# Reading a nanobody interface, step by step

The target is an Imm27 family immunity protein from Rufibacter sediminis, possibly just one domain of it.

Target sequence: MRSLYKISLSGRMKLKKEEKELIGHWRVDGMLMKLDDVSQRIKELTESHLLKIATDESGWKVLYKDQEDGRFWELVYSESQMHGGGAPTLVHLSEAEAKESYMVVS

Starting nanobody (VHH): QVQLVESGGGLVQPGGSLRLSCAASRSISRFLLMGWYRQAPGKERESVASHFIGGSTWYADSVKGRFTISRDNAKNTVYLQMNSLKPEDTAVYYCTTGEPHKWDFSWGQGTQVTVSS

Computed backbone of the complex, before any changes:
């Protein structure tokens, strides 16, 4: 049996205090173009751990809140040409940044 | 759901060319990726070419220099120009796309390409 901390908090399903951003990339895995493991973690976090709060006017950016510690996180899509563009990035926002960008207050 | 329809496959001799089309049921300007996979009988699927929203492209080594992916936003269509075709290119070719905030990729029904003398 895993430790109680590991069982209650999956390492991939929780954002650590020191994490500030998760940067996804496209990569070839075997013979298939796929989103990488960080991108899959972002998917899992946004689907089952983080609470969706708002979408920006463009529909491209989504604000989430981690209800365990109250931190805000923004899902965006990379514009970098070096990594194929369009891979997800999850970025911590302060409460002030979230309010400015999404007109919300916790 | 976006619907994807592939066309342009057929029977061609080695050294020939084909252009595949993938028509989307709605605007492709917001798609993170549009790409092509292929699968030959008894083989694993493989990605062939990808066109990313930022404009960059990727090609598998086996097709680099022979295949070109492009998109026409006005027609909601992505193309795969296949030149210098080889028997090893024989496969069903599938168009795929990813949209923002949707983690599962959409796939079309495929179009058969057969390269044989």

Every structure and binding effect described here is calculated, not measured. Residues are numbered sequentially along each chain, without an antibody numbering scheme.

The nanobody starts with all three CDR loops engaged. Its R30, I53 and P100 surround target W60, its L33, F52 and F105 meet target W26, and its H101 and W103 reach target Y77 and K43, respectively. Framework residues Y37, E46 and S47 lie along target M31 to M33.

Each step mutates the nanobody and is compared with the parent sequence, the best design so far. Mutations are kept only when the prediction improves.

## Step 1: G54S/H101F

In CDR2, G54 hydrogen-bonds through its backbone to target Q81. In CDR3, H101 touches target V62 and Y77 and hydrogen-bonds to G59 and Y77. What is the verdict on G54S/H101F: tighter, looser or the same binding?

Prediction: Tighter, and both mutations enter the parent sequence. S54 rests against target Q81 and hydrogen-bonds to the G84 backbone. F101 keeps the backbone bond to target Y77 and contacts G59, W60, K61, V62, L75 and Y77. This largely nonpolar pocket plausibly prefers phenyl to imidazole, though either mutation could be responsible.

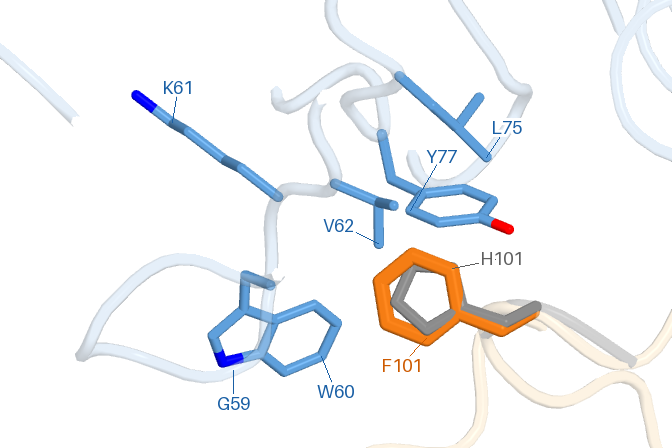
H101F, with the old side chain gray, the new one orange, and target G59 to V62, L75 and Y77 blue. Each close-up shows one of several predicted models, with close polar atoms joined by dashes; the text follows the consensus of the predictions, so the two can differ.

## Step 2: R30L/P100L

R30 in CDR1 lies against target W60 and hydrogen-bonds to the G59 backbone, while P100 in CDR3 touches target W60 and Y77. What happens to binding with R30L/P100L?

Prediction: It gets much weaker. L100 keeps both neighbors, but L30 has no lasting contact and the nanobody shifts. Leucine cannot supply arginine's hydrogen bond or proline's rigidity, and either may matter.

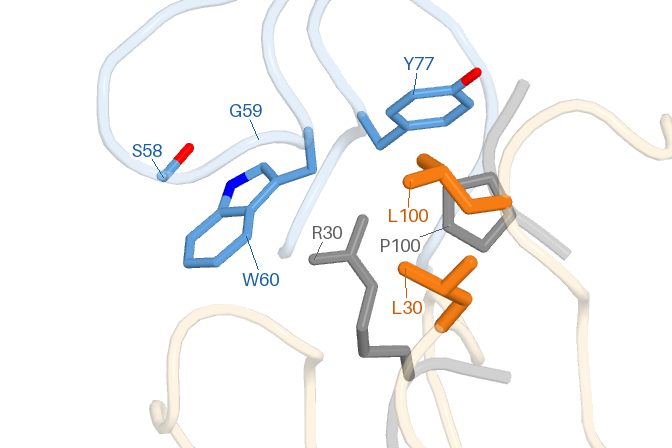
R30L/P100L beside target S58, G59, W60 and Y77.

## Step 3: L33G/F101L

L33 in CDR1 touches target W26, and F101 occupies the pocket by target V62, L75 and Y77. How does L33G/F101L rate for binding?

Prediction: Very harmful, most likely. No reliable binding arrangement emerges. Removing one side chain and shrinking another probably leaves two nonpolar patches poorly covered.

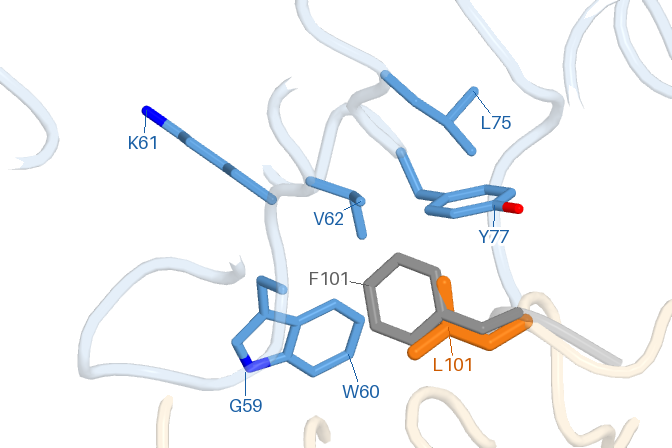
F101L near target W60, V62, L75 and Y77.

## Step 4: R30I/W103M

R30 engages target G59 and W60, and W103 in CDR3 meets target P88 and the helix residues I42 and K43. Does R30I/W103M bind tighter, looser or the same?

Prediction: Far looser, with no dependable placement on the target. Isoleucine has no side-chain hydrogen-bond donor, and methionine may be too narrow to replace tryptophan's broad ring.

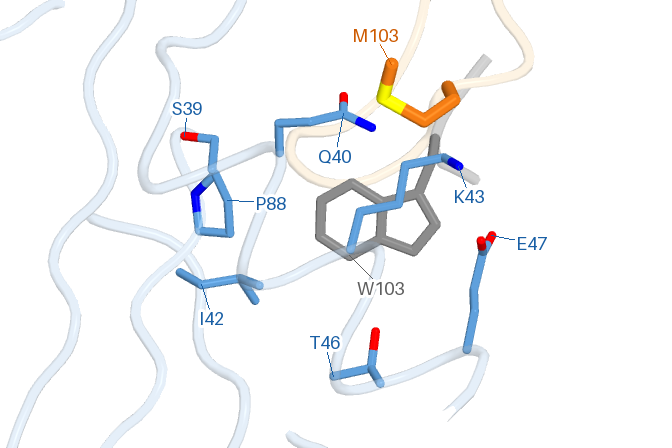
W103M, overlaid on the parent's pose, near target I42, K43 and P88.

## Step 5: L33I/I53P

L33 touches target W26, and I53 in CDR2 touches target W60. What does L33I/I53P do to binding?

Prediction: It weakens greatly, and the complex becomes uncertain. L33I is chemically mild, so suspicion falls on proline, which restricts the backbone and could distort CDR2.

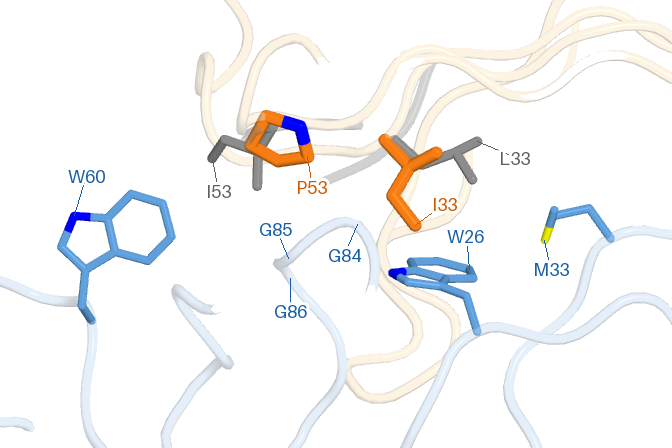
L33I/I53P, overlaid on the parent's pose, near target W26, M33 and W60.

## Step 6: W58Y/K102R/F105P

W58 in CDR2 covers target V28 and M33. In CDR3, K102 has no stable contact and F105 touches target W26. How would you rate W58Y/K102R/F105P?

Prediction: Most likely very damaging, as no convincing complex forms. F105P is the most drastic mutation, removing an aromatic ring and constraining the loop, but its effect is not isolated.

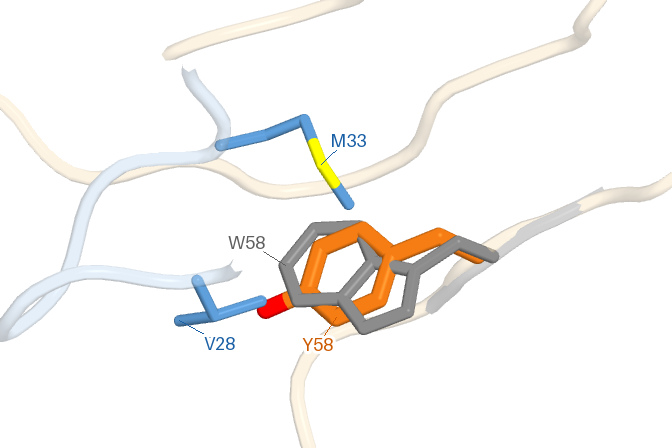
W58Y, overlaid on the parent's pose, beside target V28 and M33.

## Step 7: S56H/P100L

S56 in CDR2 only grazes target Q81 and G84, while P100 sits against target W60 and Y77. Is binding tighter, looser or unchanged with S56H/P100L?

Prediction: Much looser, without a trustworthy pose. P100L has now fared badly with two different partners, suggesting that proline helps shape CDR3.

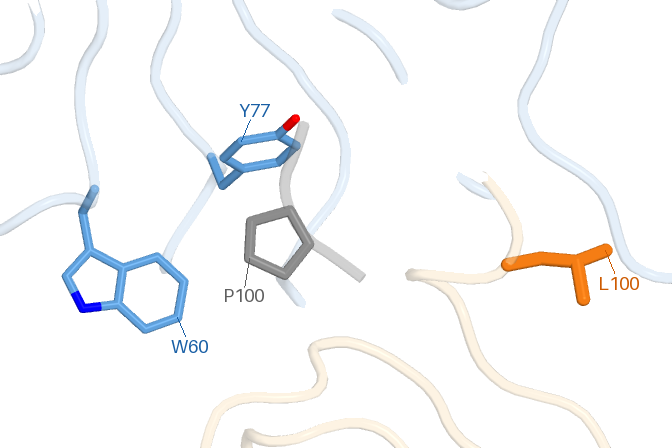
P100L, overlaid on the parent's pose, beside target W60 and Y77.

## Step 8: S54L/P100R

S54 touches target Q81 and bonds to the G84 backbone, and P100 meets target W60 and Y77. What happens if we go with S54L/P100R?

Prediction: Binding gets far weaker, and the nanobody finds no clear position. Leucine lacks serine's hydroxyl, while flexible, charged arginine is probably a poor substitute for a compact ring.

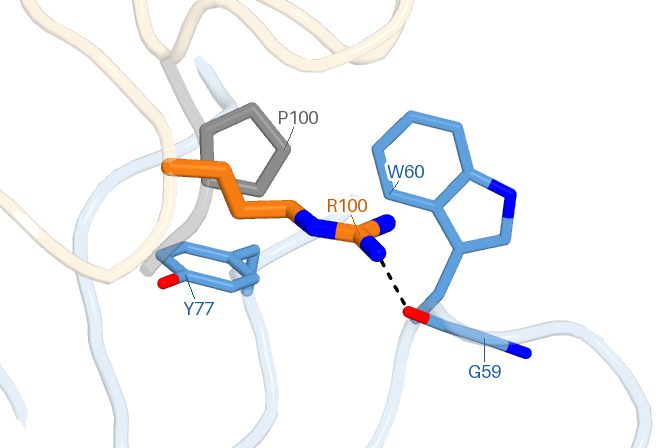
P100R near target G59, W60 and Y77.

## Step 9: W58V/D104Q

W58 covers target V28 and M33, whereas D104 in CDR3 makes no persistent contact. Is W58V/D104Q beneficial, harmful or neutral?

Prediction: Strongly harmful, in all likelihood, with no reliable pose. Valine may be too short to cover this patch, although D104Q could affect the loop indirectly.

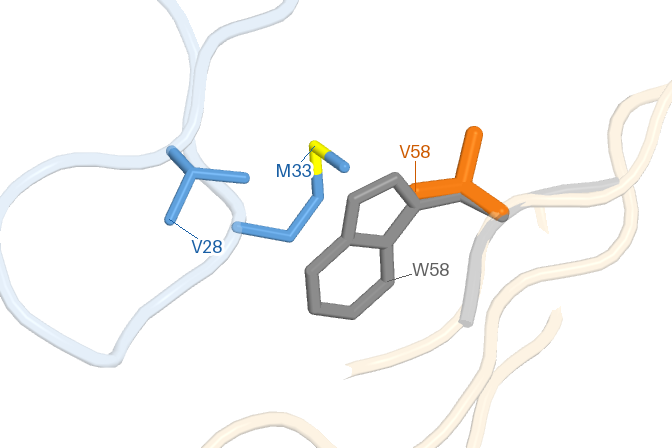
W58V, overlaid on the parent's pose, beside target V28 and M33.

## Step 10: S29L/W58Y/G98L

Neither S29 in CDR1 nor G98 in CDR3 holds a contact, and W58 lies on target V28 and M33. What is your verdict on S29L/W58Y/G98L?

Prediction: Tighter, so all three join the parent sequence. Y58 keeps both contacts, L29 makes none, and L98 reaches target W26 and L35. That added nonpolar packing is a plausible source of the gain. Tyrosine's acceptance here suggests that the trouble in step 6 involved its partners.

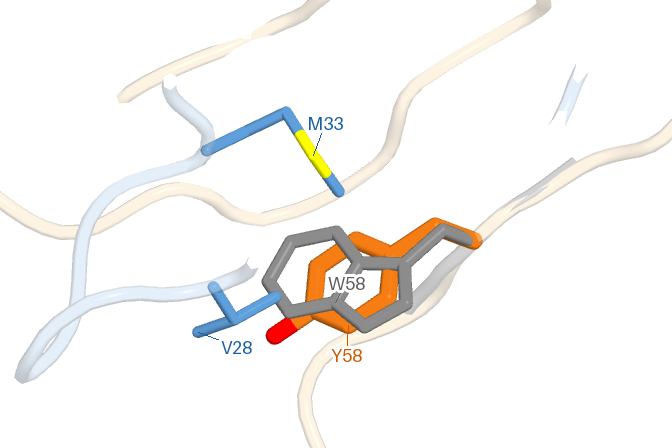
W58Y beside target V28 and M33.

## Step 11: L98M/F101V/W103D

L98 touches target W26 and L35, F101 fills the pocket by target Y77, and W103 meets target I42, K43 and P88. How does binding respond to L98M/F101V/W103D?

Prediction: It falls sharply, leaving no credible complex. Two large rings disappear together, and aspartate's possible attraction to target K43 apparently cannot compensate.

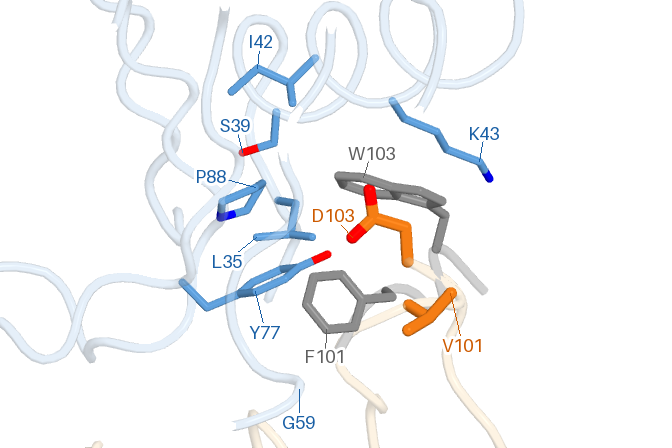
F101V/W103D near target I42, K43, Y77 and P88.

## Step 12: R30F/F52M

R30 touches target W60 and bonds to the S58 and G59 backbones. F52 in CDR2 contacts target W26, M33 and G84. What rating does R30F/F52M deserve?

Prediction: Very harmful, most likely, and the pose is unresolved. Phenylalanine cannot make arginine's hydrogen bonds, and methionine may fit less snugly than the flat ring it replaces.

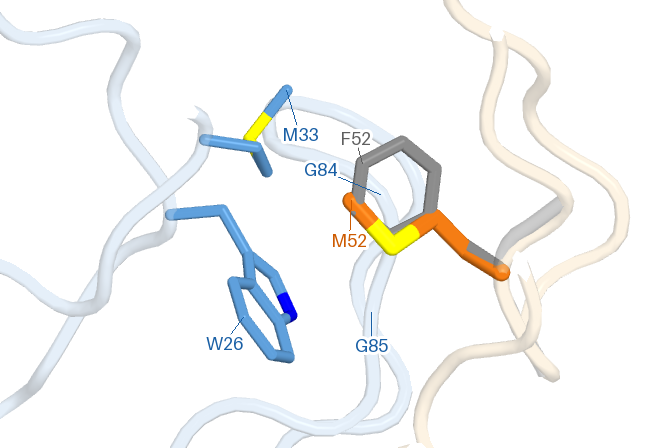
F52M, overlaid on the parent's pose, near target W26, M33 and G84.

## Step 13: L33S/F101R

L33 rests on target W26, and F101 nestles against target V62, L75 and Y77. Tighter, looser or the same with L33S/F101R?

Prediction: Far looser. Neither new residue holds a contact, the nanobody shifts, and R30 loses its bond to target G59. Polar and charged groups probably suit these greasy sites poorly.

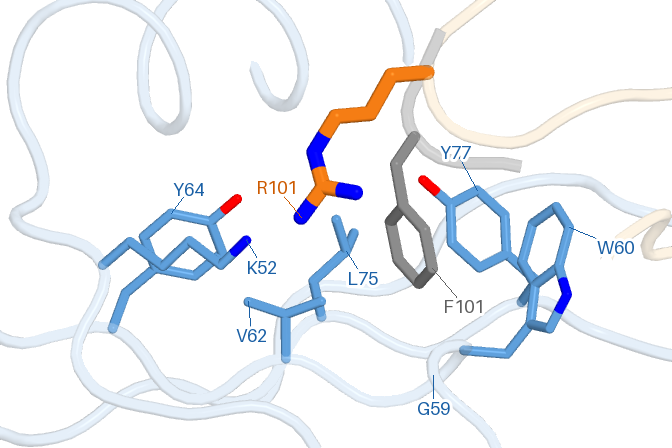
F101R near target W60, V62, L75 and Y77.

## Step 14: I53T/F101Y

I53 touches target W60, while F101 contacts target W60 to V62, L75 and Y77. What becomes of binding with I53T/F101Y?

Prediction: It gets much weaker. T53 hardly reaches target W60, and Y101 retains only target V62. The pocket may have no room for an added hydroxyl, though threonine's poorer packing could also contribute.

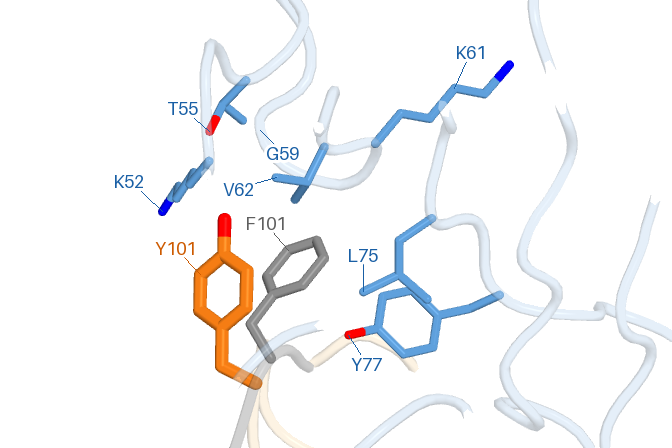
F101Y near target K61, V62, L75 and Y77.

## Step 15: I53R/F101P

I53 lies on target W60, and F101 both fills its pocket and bonds through its backbone to target Y77. How does I53R/F101P rate?

Prediction: Most likely very harmful. R53 keeps target W60 and forms a salt bridge with target E79, and D104 forms another with target K43. P101, which lacks a backbone NH, makes no lasting contact. The new charge pairs apparently cannot repay the emptied pocket.

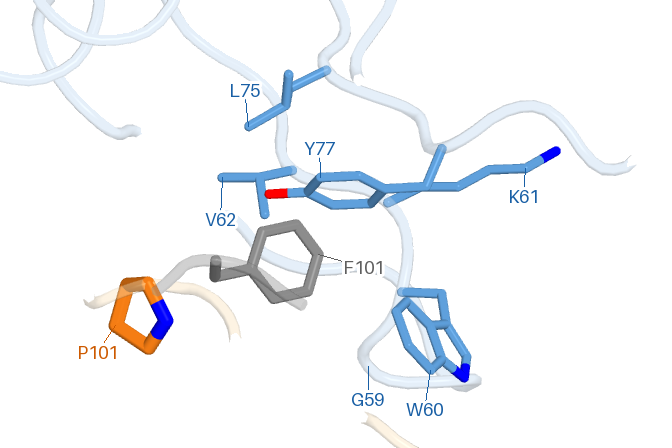
F101P near target W60, V62, L75 and Y77.

## Step 16: L33I/K102Q

L33 touches target W26, and K102 has no regular partner. Does L33I/K102Q make binding tighter, looser or no different?

Prediction: Tighter, and the parent sequence takes both. I33 still touches target W26, Q102 makes no steady contact, and a few contacts elsewhere disappear, so the contacts do not explain the gain. Tolerance of I33 does strengthen the case against I53P in step 5.

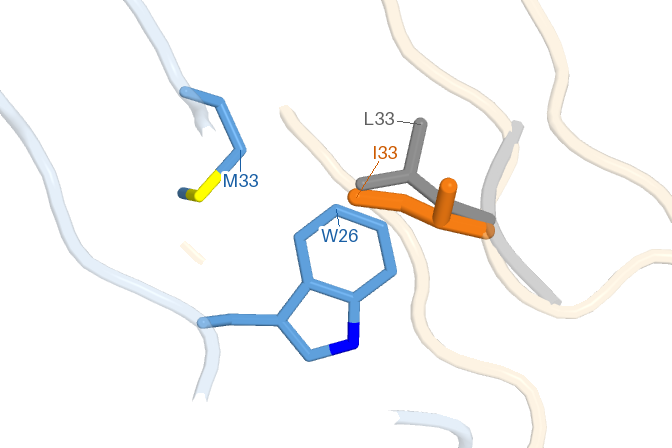
L33I beside target W26 and M33.

## Step 17: S56D/F101S

S56 brushes target Q81 and G84, and F101 contacts target G59 to V62, L75 and Y77. What happens to binding with S56D/F101S?

Prediction: It gets weaker. D56 remains peripheral, while S101 keeps only the backbone bond to target Y77. Lost ring packing is the likely cost, and the surviving bond may explain why the drop is milder than in other steps replacing F101.

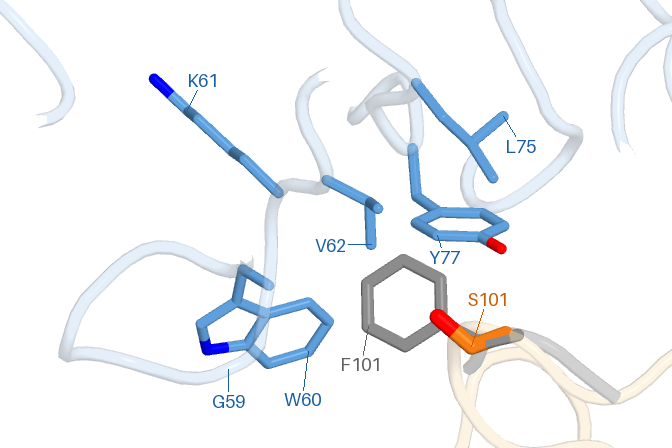
F101S near target W60, V62, L75 and Y77.

## Step 18: I53Y/P100Y

I53 touches target W60 and G85, and P100 touches target W60 and Y77. How would you rate I53Y/P100Y?

Prediction: Very harmful, most likely. Y53 hydrogen-bonds to target E79 and Y100 to the target G59 backbone, but the pose shifts and I33 leaves target W26. The bulky rings may gain local contacts at the expense of overall fit.

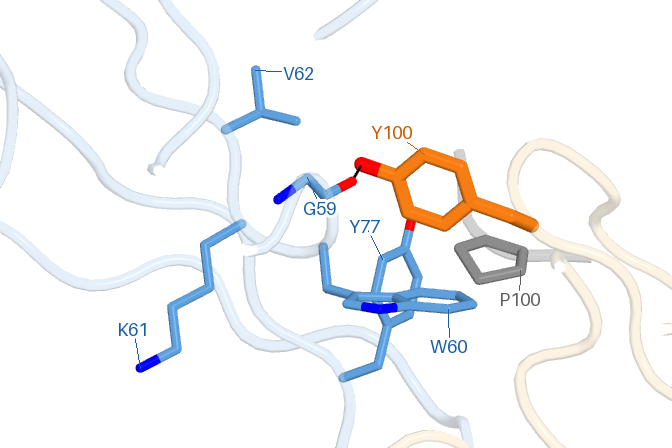
P100Y near target G59, W60 and Y77.

## Step 19: R30K/I33W

R30 touches target W60 and bonds to the G59 backbone, while I33 meets target W26. What is the verdict on R30K/I33W?

Prediction: Much looser. K30 keeps target W60 but loses the hydrogen bond, and W33 touches target M33 as well as W26. Positive charge alone may not replace arginine, or tryptophan may crowd its site.

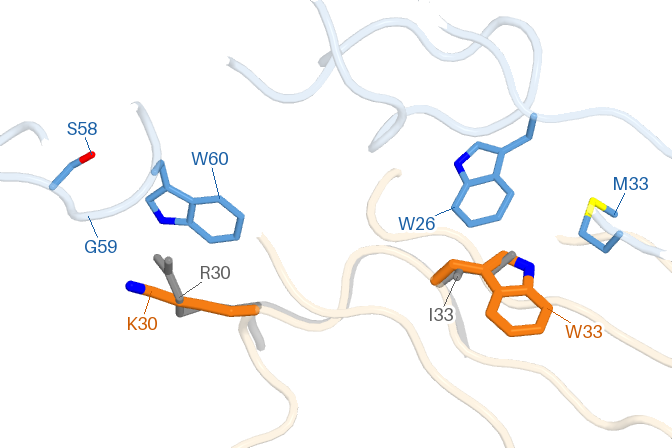
R30K/I33W near target W26, M33, G59 and W60.

## The best design

The best design comes from step 16 and carries S29L/L33I/G54S/W58Y/G98L/H101F/K102Q. It is predicted to bind far better than the start, with a confidently modelled interface.

Final sequence: QVQLVESGGGLVQPGGSLRLSCAASRSILRFLIMGWYRQAPGKERESVASHFISGSTYYADSVKGRFTISRDNAKNTVYLQMNSLKPEDTAVYYCTTLEPFQWDFSWGQGTQVTVSS

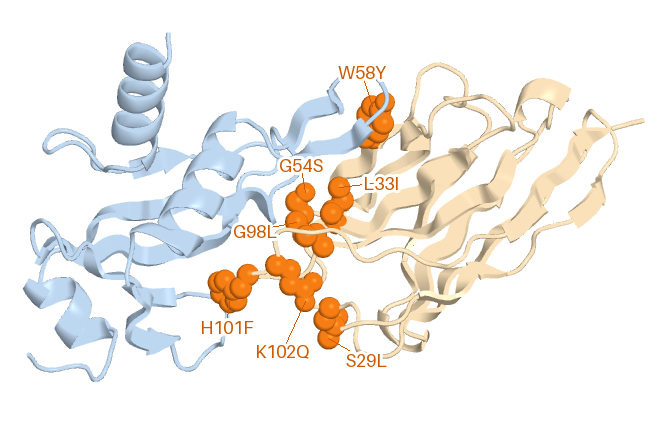
The final complex, with the target pale blue, the nanobody pale orange and mutated side chains as orange spheres.

## What this target wants

Because mutations always come in groups, single-position preferences are inferences. The predictions favor phenylalanine at nanobody position 101, filling the pocket by target V62, L75 and Y77 while bonding to Y77 through its backbone. Around target W60, they favor the nanobody's hydrogen-bonding R30, nonpolar I53 and rigid P100.

Target W26 is best served by medium aliphatic side chains at nanobody positions 33 and 98, alongside aromatic F52 and F105. The predictions also favor an aromatic at 58 over target V28 and M33, a small hydrogen-bonding serine at 54 near target G84, and tryptophan at 103 against target I42, K43 and P88. Framework Y37, E46 and S47 hold target M31 to M33 and remain untested.

The predictions discourage new prolines in the contact loops, small or charged replacements for the anchoring rings, and extra bulk around target W60. Added salt bridges and hydrogen bonds do not rescue the designs that lose their nonpolar fit.